# Fitting a nanobody to a Zophobas morio exonuclease

We start with a nanobody that sits against helices and loops of a 3'-5' exonuclease from Zophobas morio, using all three CDR loops and part of its framework. Every structure and binding effect here is a computational prediction, not a measurement.

The target: MSECRMRLRSSVTDEEKLEQIKQKKIKEEEKLNRPFIKYKGKIKYIRDFVECAIACDGLIKLADDAPDVLVVGFDIEWPFSFQTGSGKAALIQISPDLQSCILIQISDLKSLPKGLAVFLAHPKVRITGVNIKNDIRKLSRDFSGFDAERIIENCVDSGVLANKILPVQQRWSMAKLVGYLLKMDISKDNKVRMSKWHVSPLSKEQILYAATDAYASLLLYVTLKEREKSGENKLDP

The starting binder: QVQLQESGGGLVQAGGSLRLSCAASGSNSDINLGGWYRQAPGKQREFVAISVGGTTNYAGSVKGRFTISRDNAKNTVYLQMNSLEPEDTAVYYCNVLKGTGLYWGQGTQVTVSA

The predicted pose of the binder on its target:
Amino acid sequence: MSECRMRLRSSVTDEEKLEQIKQKKIKEEEKLNRPFIKYKGKIKYIRDFVECAIACDGLIKLADDAPDVLVVGFDIEWPFSFQTGSGKAALIQISPDLQSCILIQISDLKSLPKGLAVFLAHPKVRITGVNIKNDIRKLSRDFSGFDAERIIENCVDSGVLANKILPVQQRWSMAKLVGYLLKMDISKDNKVRMSKWHVSPLSKEQILYAATDAYASLLLYVTLKEREKSGENKLDP
Amino acid sequence: QVQLQESGGGLVQAGGSLRLSCAASGSNSDINLGGWYRQAPGKQREFVAISVGGTTNYAGSVKGRFTISRDNAKNTVYLQMNSLEPEDTAVYYCNVLKGTGLYWGQGTQVTVSA
């Protein structure tokens, strides 16, 4: 039994090794050359309380009208300084679909409309993103009126979902998920990422960065659900 | 509710070209993601091409020969396949994201003869 492997394994192994090395090199070059995902849909940048209240009412109606659940991409931004630490959440991004993104400059608002908390806690709403529960906890620390525990029940963490659906389990970052599922990269430009999110109006670069993160969160969710469906669909002769 | 109709597959000689089409119906939403995958006999499905928000990427084995495109007015994703090789022989599957729904085609056979 053991002697039978020497000749065949050696010959086949050498050719398979060369092909494996070649394929590994090709895959590594593909990772280095991935294009950046960019959001190209509609962006509504809100700096006014009344506009915010109207947008939140619209989101609630969208959730009410959903046949089952409404899944939204979600993210927040805040300023950081070595002298003062993390500032209050300054921006909320919500993608209710893949063609629209709402940015709320909450640092410009003296108070948040109650509709925002109602929307996030809505029984038909699911809020998806990477490390999403930490974002909700920060929002609840920075502003009153959020039932953090209720909203966290609506959260769908992208990494947790990926580990449930994909054959590979690991600690997923946004960039890793975008690369694995979409064959793309996502910008981590430190000048934008670590910018002054509380100083409005935001630049075009800040607006695009923020919208892209919320968009990507929703896109990853939909793509993960496709993987789940695809496995079922391909089993039937 | 979205339905996909794939077309454009068939038999072609090496060096030839084919254009695959994947037409989506049943929704007013734009196509936000279009992708092409392929599965050769005895192999696992592999990535070929993807278009996300107008940004495209390709598997290394098809880069420079294949082009993915979208026509949102026709709700169609295309794969232009040039300089075909026998190793491109496979069942080709499209997928399409419209709204929040991601849909797969049934597959179309592409056969490249030497």

Numbering is sequential along each chain, with no antibody scheme. In CDR2, Ile50, Val52, Thr55 and Asn57 cover a greasy patch formed by the target's Pro35, Ile37, Leu182 and Met184. The binder's Asn32 and Leu97 meet target Leu98. This is our first template, and any mutant that improves on the template replaces it.

## 1. Threonine 100 to glutamine

With threonine 100 changed to glutamine, the complex is predicted to be tighter than the template's. In CDR3, threonine rests on target Val222, whereas glutamine hydrogen-bonds to the backbone of target Val71 and Pro96. Its extra length seems to bring those polar groups within reach. We keep it.

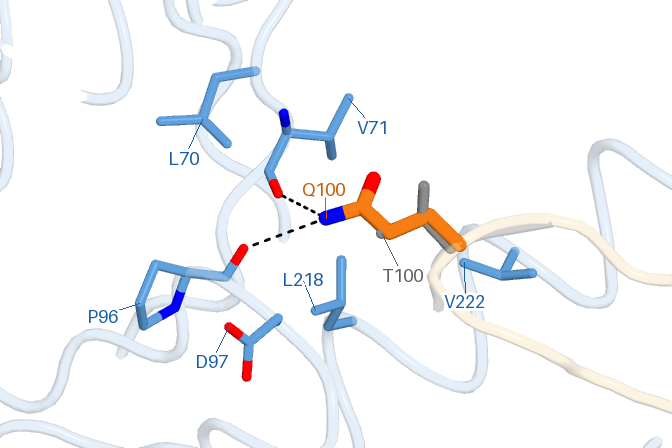
Threonine 100 (gray) to glutamine (orange), with target residues including Val71, Pro96 and Val222 in blue. These views use one predicted model apiece and draw its polar contacts as dashes; the discussion ignores those that don't recur across predictions.

## 2. Glycine 53 to tryptophan

The glycine 53 to tryptophan mutant is expected to bind more avidly than the template. Glycine offers only a backbone hydrogen bond to target Lys40. Tryptophan retains it, lies against target Tyr39, Lys40, Gly41 and Tyr215, and hydrogen-bonds to that last tyrosine. This broader CDR2 contact apparently outweighs losses at binder Asn32 and Gln100. The edit stays.

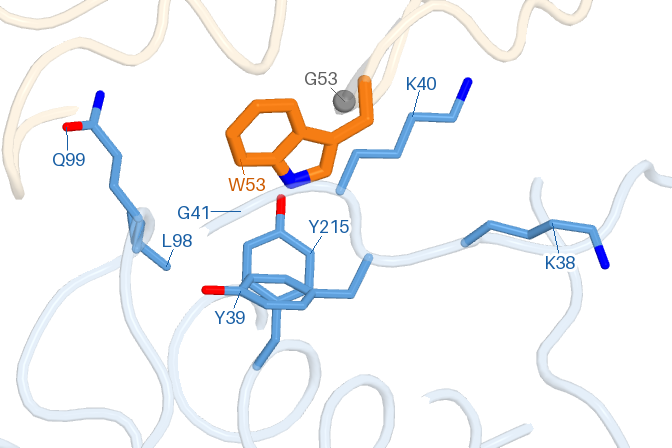
Glycine 53 to tryptophan, with target Tyr39, Lys40, Gly41 and Tyr215.

## 3. Threonine 55 to alanine

With threonine 55 changed to alanine, predicted affinity probably falls. This CDR2 residue still reaches target Met184 but loses Pro35, so alanine may cover too little of the greasy patch. Threonine remains.

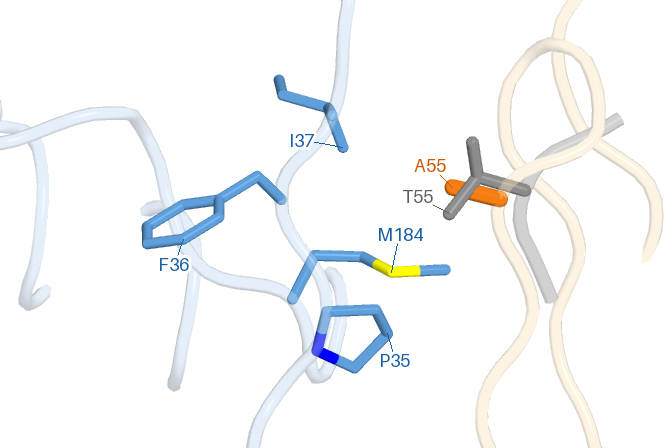
Threonine 55 to alanine, with target Pro35 and Met184.

## 4. Isoleucine 50 to tyrosine

Changing isoleucine 50 to tyrosine gives a complex predicted to be far looser. Isoleucine nestles against target Leu182, while the mutant cannot be placed reliably. Perhaps a large ring does not fit this part of the CDR2 interface. The template stands.

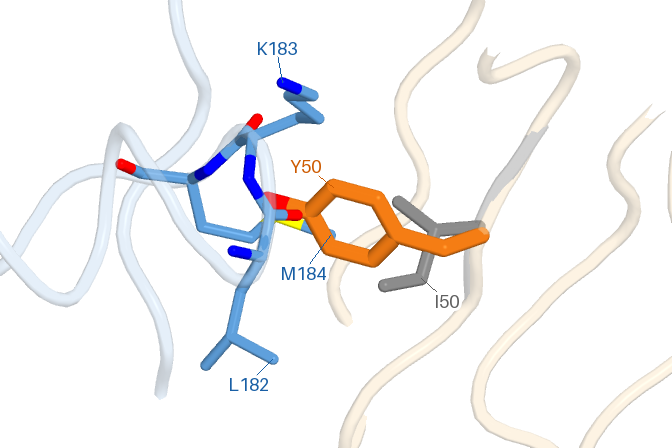
Isoleucine 50 to tyrosine, laid onto the template's pose, with target Leu182, Lys183 and Met184.

## 5. Glycine 99 to tyrosine

The glycine 99 to tyrosine mutant is expected to bind far less avidly. In CDR3, glycine grazes target Leu98, and tyrosine only brushes target Asp97 and Leu98. These contacts do not explain so large a loss. We drop the edit.

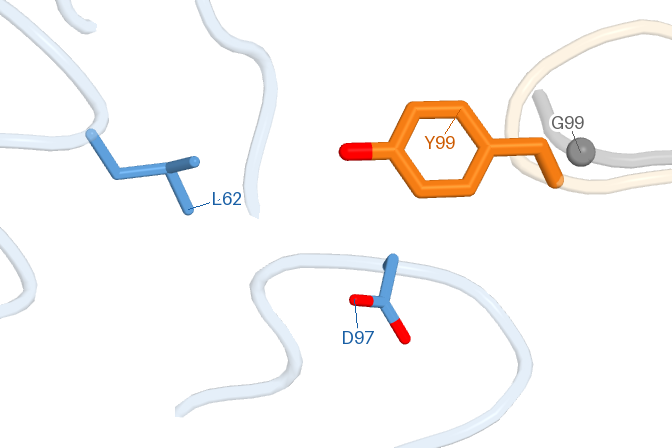
Glycine 99 to tyrosine, with target Leu62 and Asp97.

## 6. Isoleucine 50 to leucine

With isoleucine 50 changed to leucine, computed affinity falls sharply, and no dependable pose emerges. Leucine matches isoleucine in size and greasiness, so the fit against target Leu182 may depend on where the side chain branches. Isoleucine stays.

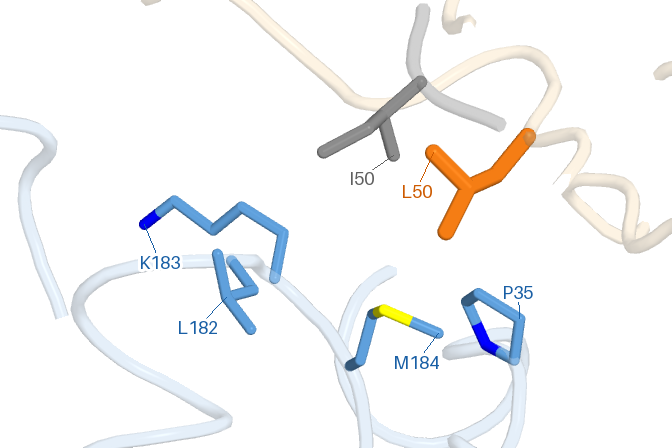
Isoleucine 50 to leucine, with target Pro35, Leu182 and Met184.

## 7. Asparagine 32 to phenylalanine

Changing asparagine 32 to phenylalanine makes the modelled complex far looser. In CDR1, asparagine hydrogen-bonds to the backbone of target Leu98. The ring instead leans on target Leu98 and Gln99, while binder Leu33 loses target Leu219 and binder Trp53 loses its hydrogen bond to target Tyr215. Bulk here seems to unsettle the neighbours, and we leave it out.

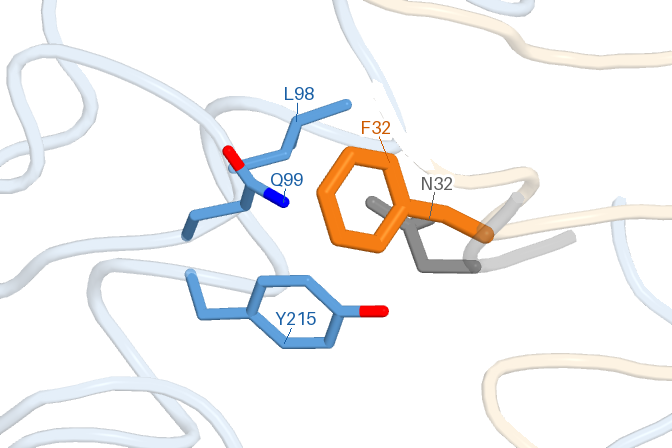
Asparagine 32 to phenylalanine, with target Leu98, Gln99 and Tyr215.

## 8. Edits at 53, 55 and 100

This mutant combines tryptophan 53 to serine, threonine 55 to serine and glutamine 100 to threonine, and is predicted to bind far less avidly. Its placement is uncertain. The shorter side chains plausibly give up packing on target Tyr39 and Pro35 and the bond to target Pro96, but we cannot divide the blame. None is kept.

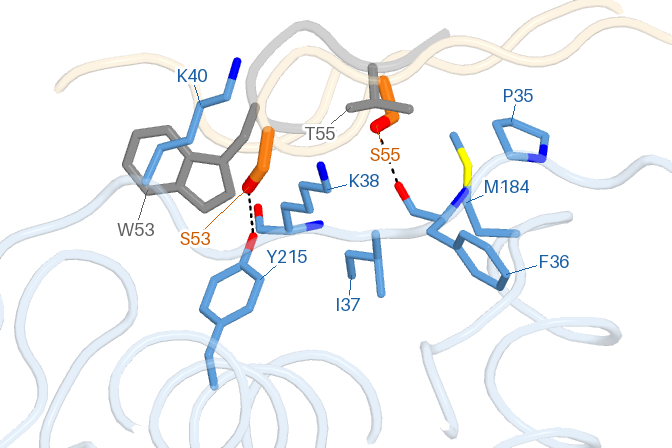
Tryptophan 53 and threonine 55 to serine, with target Pro35, Lys40, Met184 and Tyr215.

## 9. Leucine 97 to glutamate

With leucine 97 changed to glutamate, predicted affinity drops steeply. This CDR3 leucine lies against target Leu98, and the mutant finds no convincing pose. Burying a negative charge beside that nonpolar residue is probably costly. The template is unchanged.

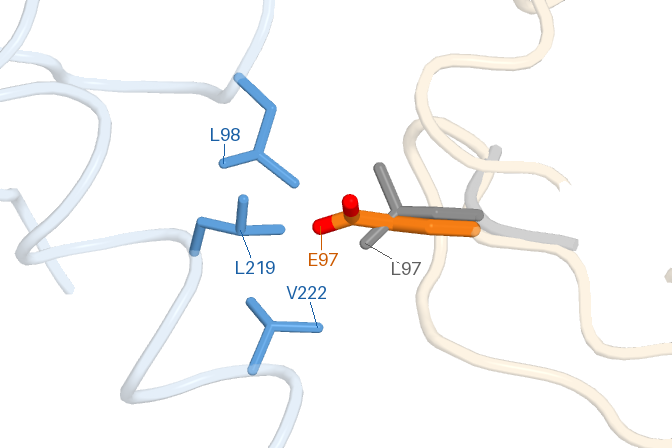
Leucine 97 to glutamate, laid onto the template's pose, with target Leu98, Leu219 and Val222.

## 10. Threonine 55 to phenylalanine

With threonine 55 changed to phenylalanine, the complex is expected to be far looser. Threonine fits against target Pro35 and Met184, whereas the mutant has no trustworthy placement. Taken with alanine, this suggests a site for a modestly sized side chain. We keep threonine.

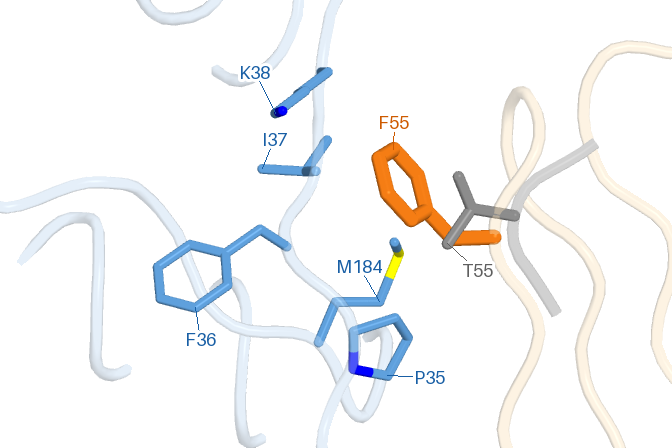
Threonine 55 to phenylalanine, with target Pro35, Ile37 and Met184.

## 11. Lysine 98 to histidine

The lysine 98 to histidine mutant is predicted to bind more avidly than the template. Neither side chain holds a steady contact with the target, although binder Leu102 now meets target Thr223. The effect may be indirect, through the shape of CDR3. Histidine goes forward.

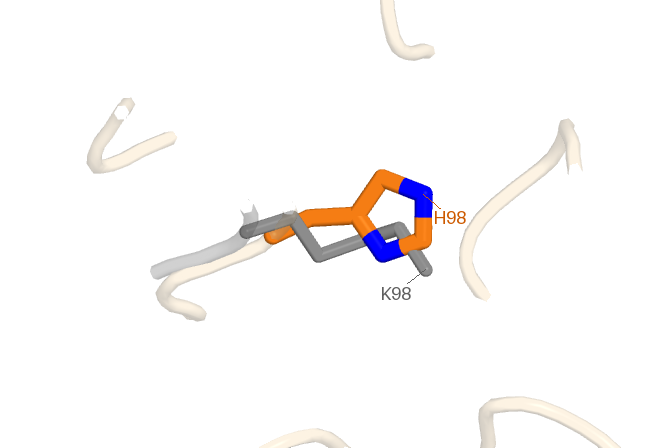
Lysine 98 to histidine, with no target residue near enough to draw.

## 12. Edits at 32, 97 and 99

With asparagine 32 to glycine, leucine 97 to alanine and glycine 99 to lysine, computed affinity rises greatly. Binder Gly32 gives up hydrogen bonds to target Leu98 and Tyr215, and binder Ala97 only skims the surface. But binder Lys99 keeps glycine's backbone bond to target Gln99 and adds a backbone-to-backbone bond with target Leu98.

The binder's Asp30 and His98 also gain bonds to target Gln99, though its Trp53 and Gln100 lose some contacts. Smaller side chains may let the loops settle closer, but no single edit can take the credit. All three enter the template.

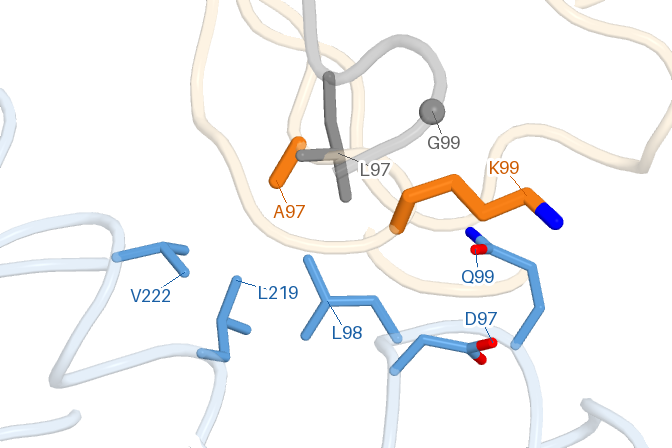
Glycine 99 to lysine and leucine 97 to alanine, with target Leu98, Gln99 and Leu219.

## 13. Glutamine 100 to threonine

Returning glutamine 100 to threonine makes the predicted complex far looser. The bonds to the backbone of target Val71 and Pro96 vanish, the pose shifts, and binder Asp30, Gly60 and His98 lose hydrogen bonds too. Glutamine looks like an anchor, and it stays.

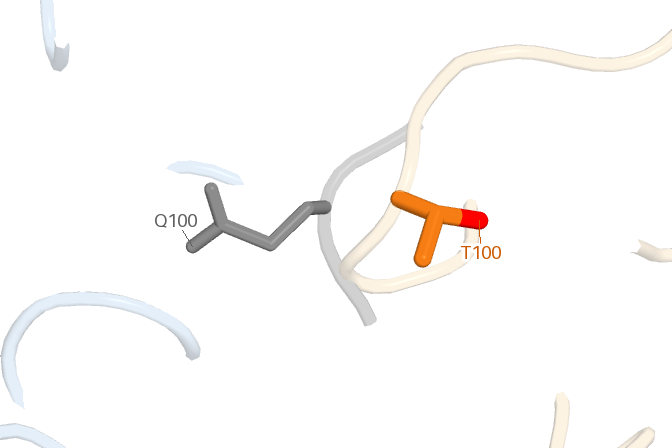
Glutamine 100 to threonine, with the template laid onto the new pose and no target residue near enough to draw.

## 14. Tryptophan 53 to serine

The tryptophan 53 to serine mutant is expected to bind far less avidly. Serine hydrogen-bonds to the backbone of target Lys38 and Lys40 and still touches Tyr215, but the packing across target Tyr39 to Gly41 is gone, as is the bond to Tyr215. New hydrogen bonds apparently cannot replace the ring. We retain tryptophan.

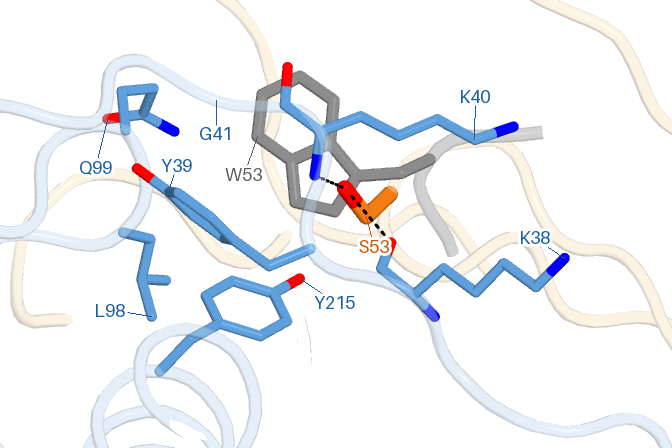
Tryptophan 53 to serine, with target Lys38, Tyr39, Lys40 and Tyr215.

## 15. Serine 29 to tryptophan

With serine 29 changed to tryptophan, predicted affinity stays about where it was. This CDR1 serine just grazes target Gln99, and tryptophan makes no lasting contact, suggesting a position at the rim. Serine remains.

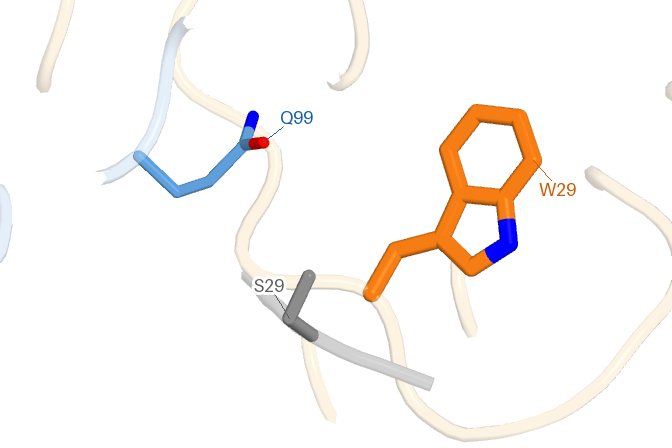
Serine 29 to tryptophan, with target Gln99.

## What this target wants

The best design is mutant 12, predicted to bind far better than the start: QVQLQESGGGLVQAGGSLRLSCAASGSNSDIGLGGWYRQAPGKQREFVAISVWGTTNYAGSVKGRFTISRDNAKNTVYLQMNSLEPEDTAVYYCNVAHKQGLYWGQGTQVTVSA

It carries Gly32, Trp53, Ala97, His98, Lys99 and Gln100.

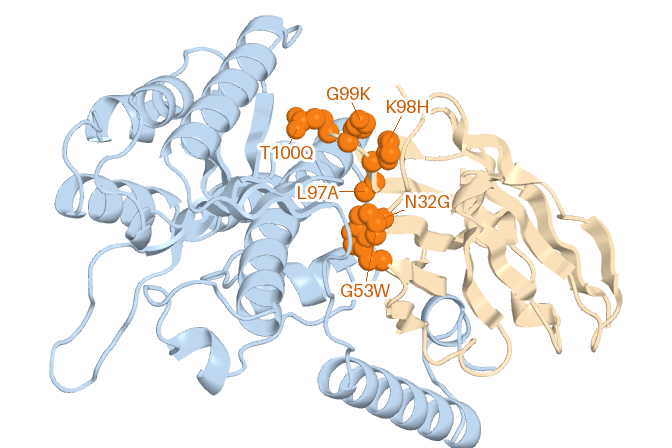
The final complex, with the target pale blue, the binder pale orange and side chains that differ from the start as orange spheres.

The predictions favor two anchors on the binder: a broad aromatic ring at 53, against target Tyr39 to Gly41 and Tyr215, and a long polar side chain at 100 that reaches the backbone of target Val71 and Pro96. Over the greasy patch, they favor the compact, branched Ile50 and Thr55. Around target Leu98 and Gln99, they favor binder His98 and, as a set, small residues at 32 and 97 with lysine at 99.

They argue against aromatic bulk at binder positions 32, 50, 55 and 99, a negative charge at 97, even a change of branching at 50, and shortening either anchor.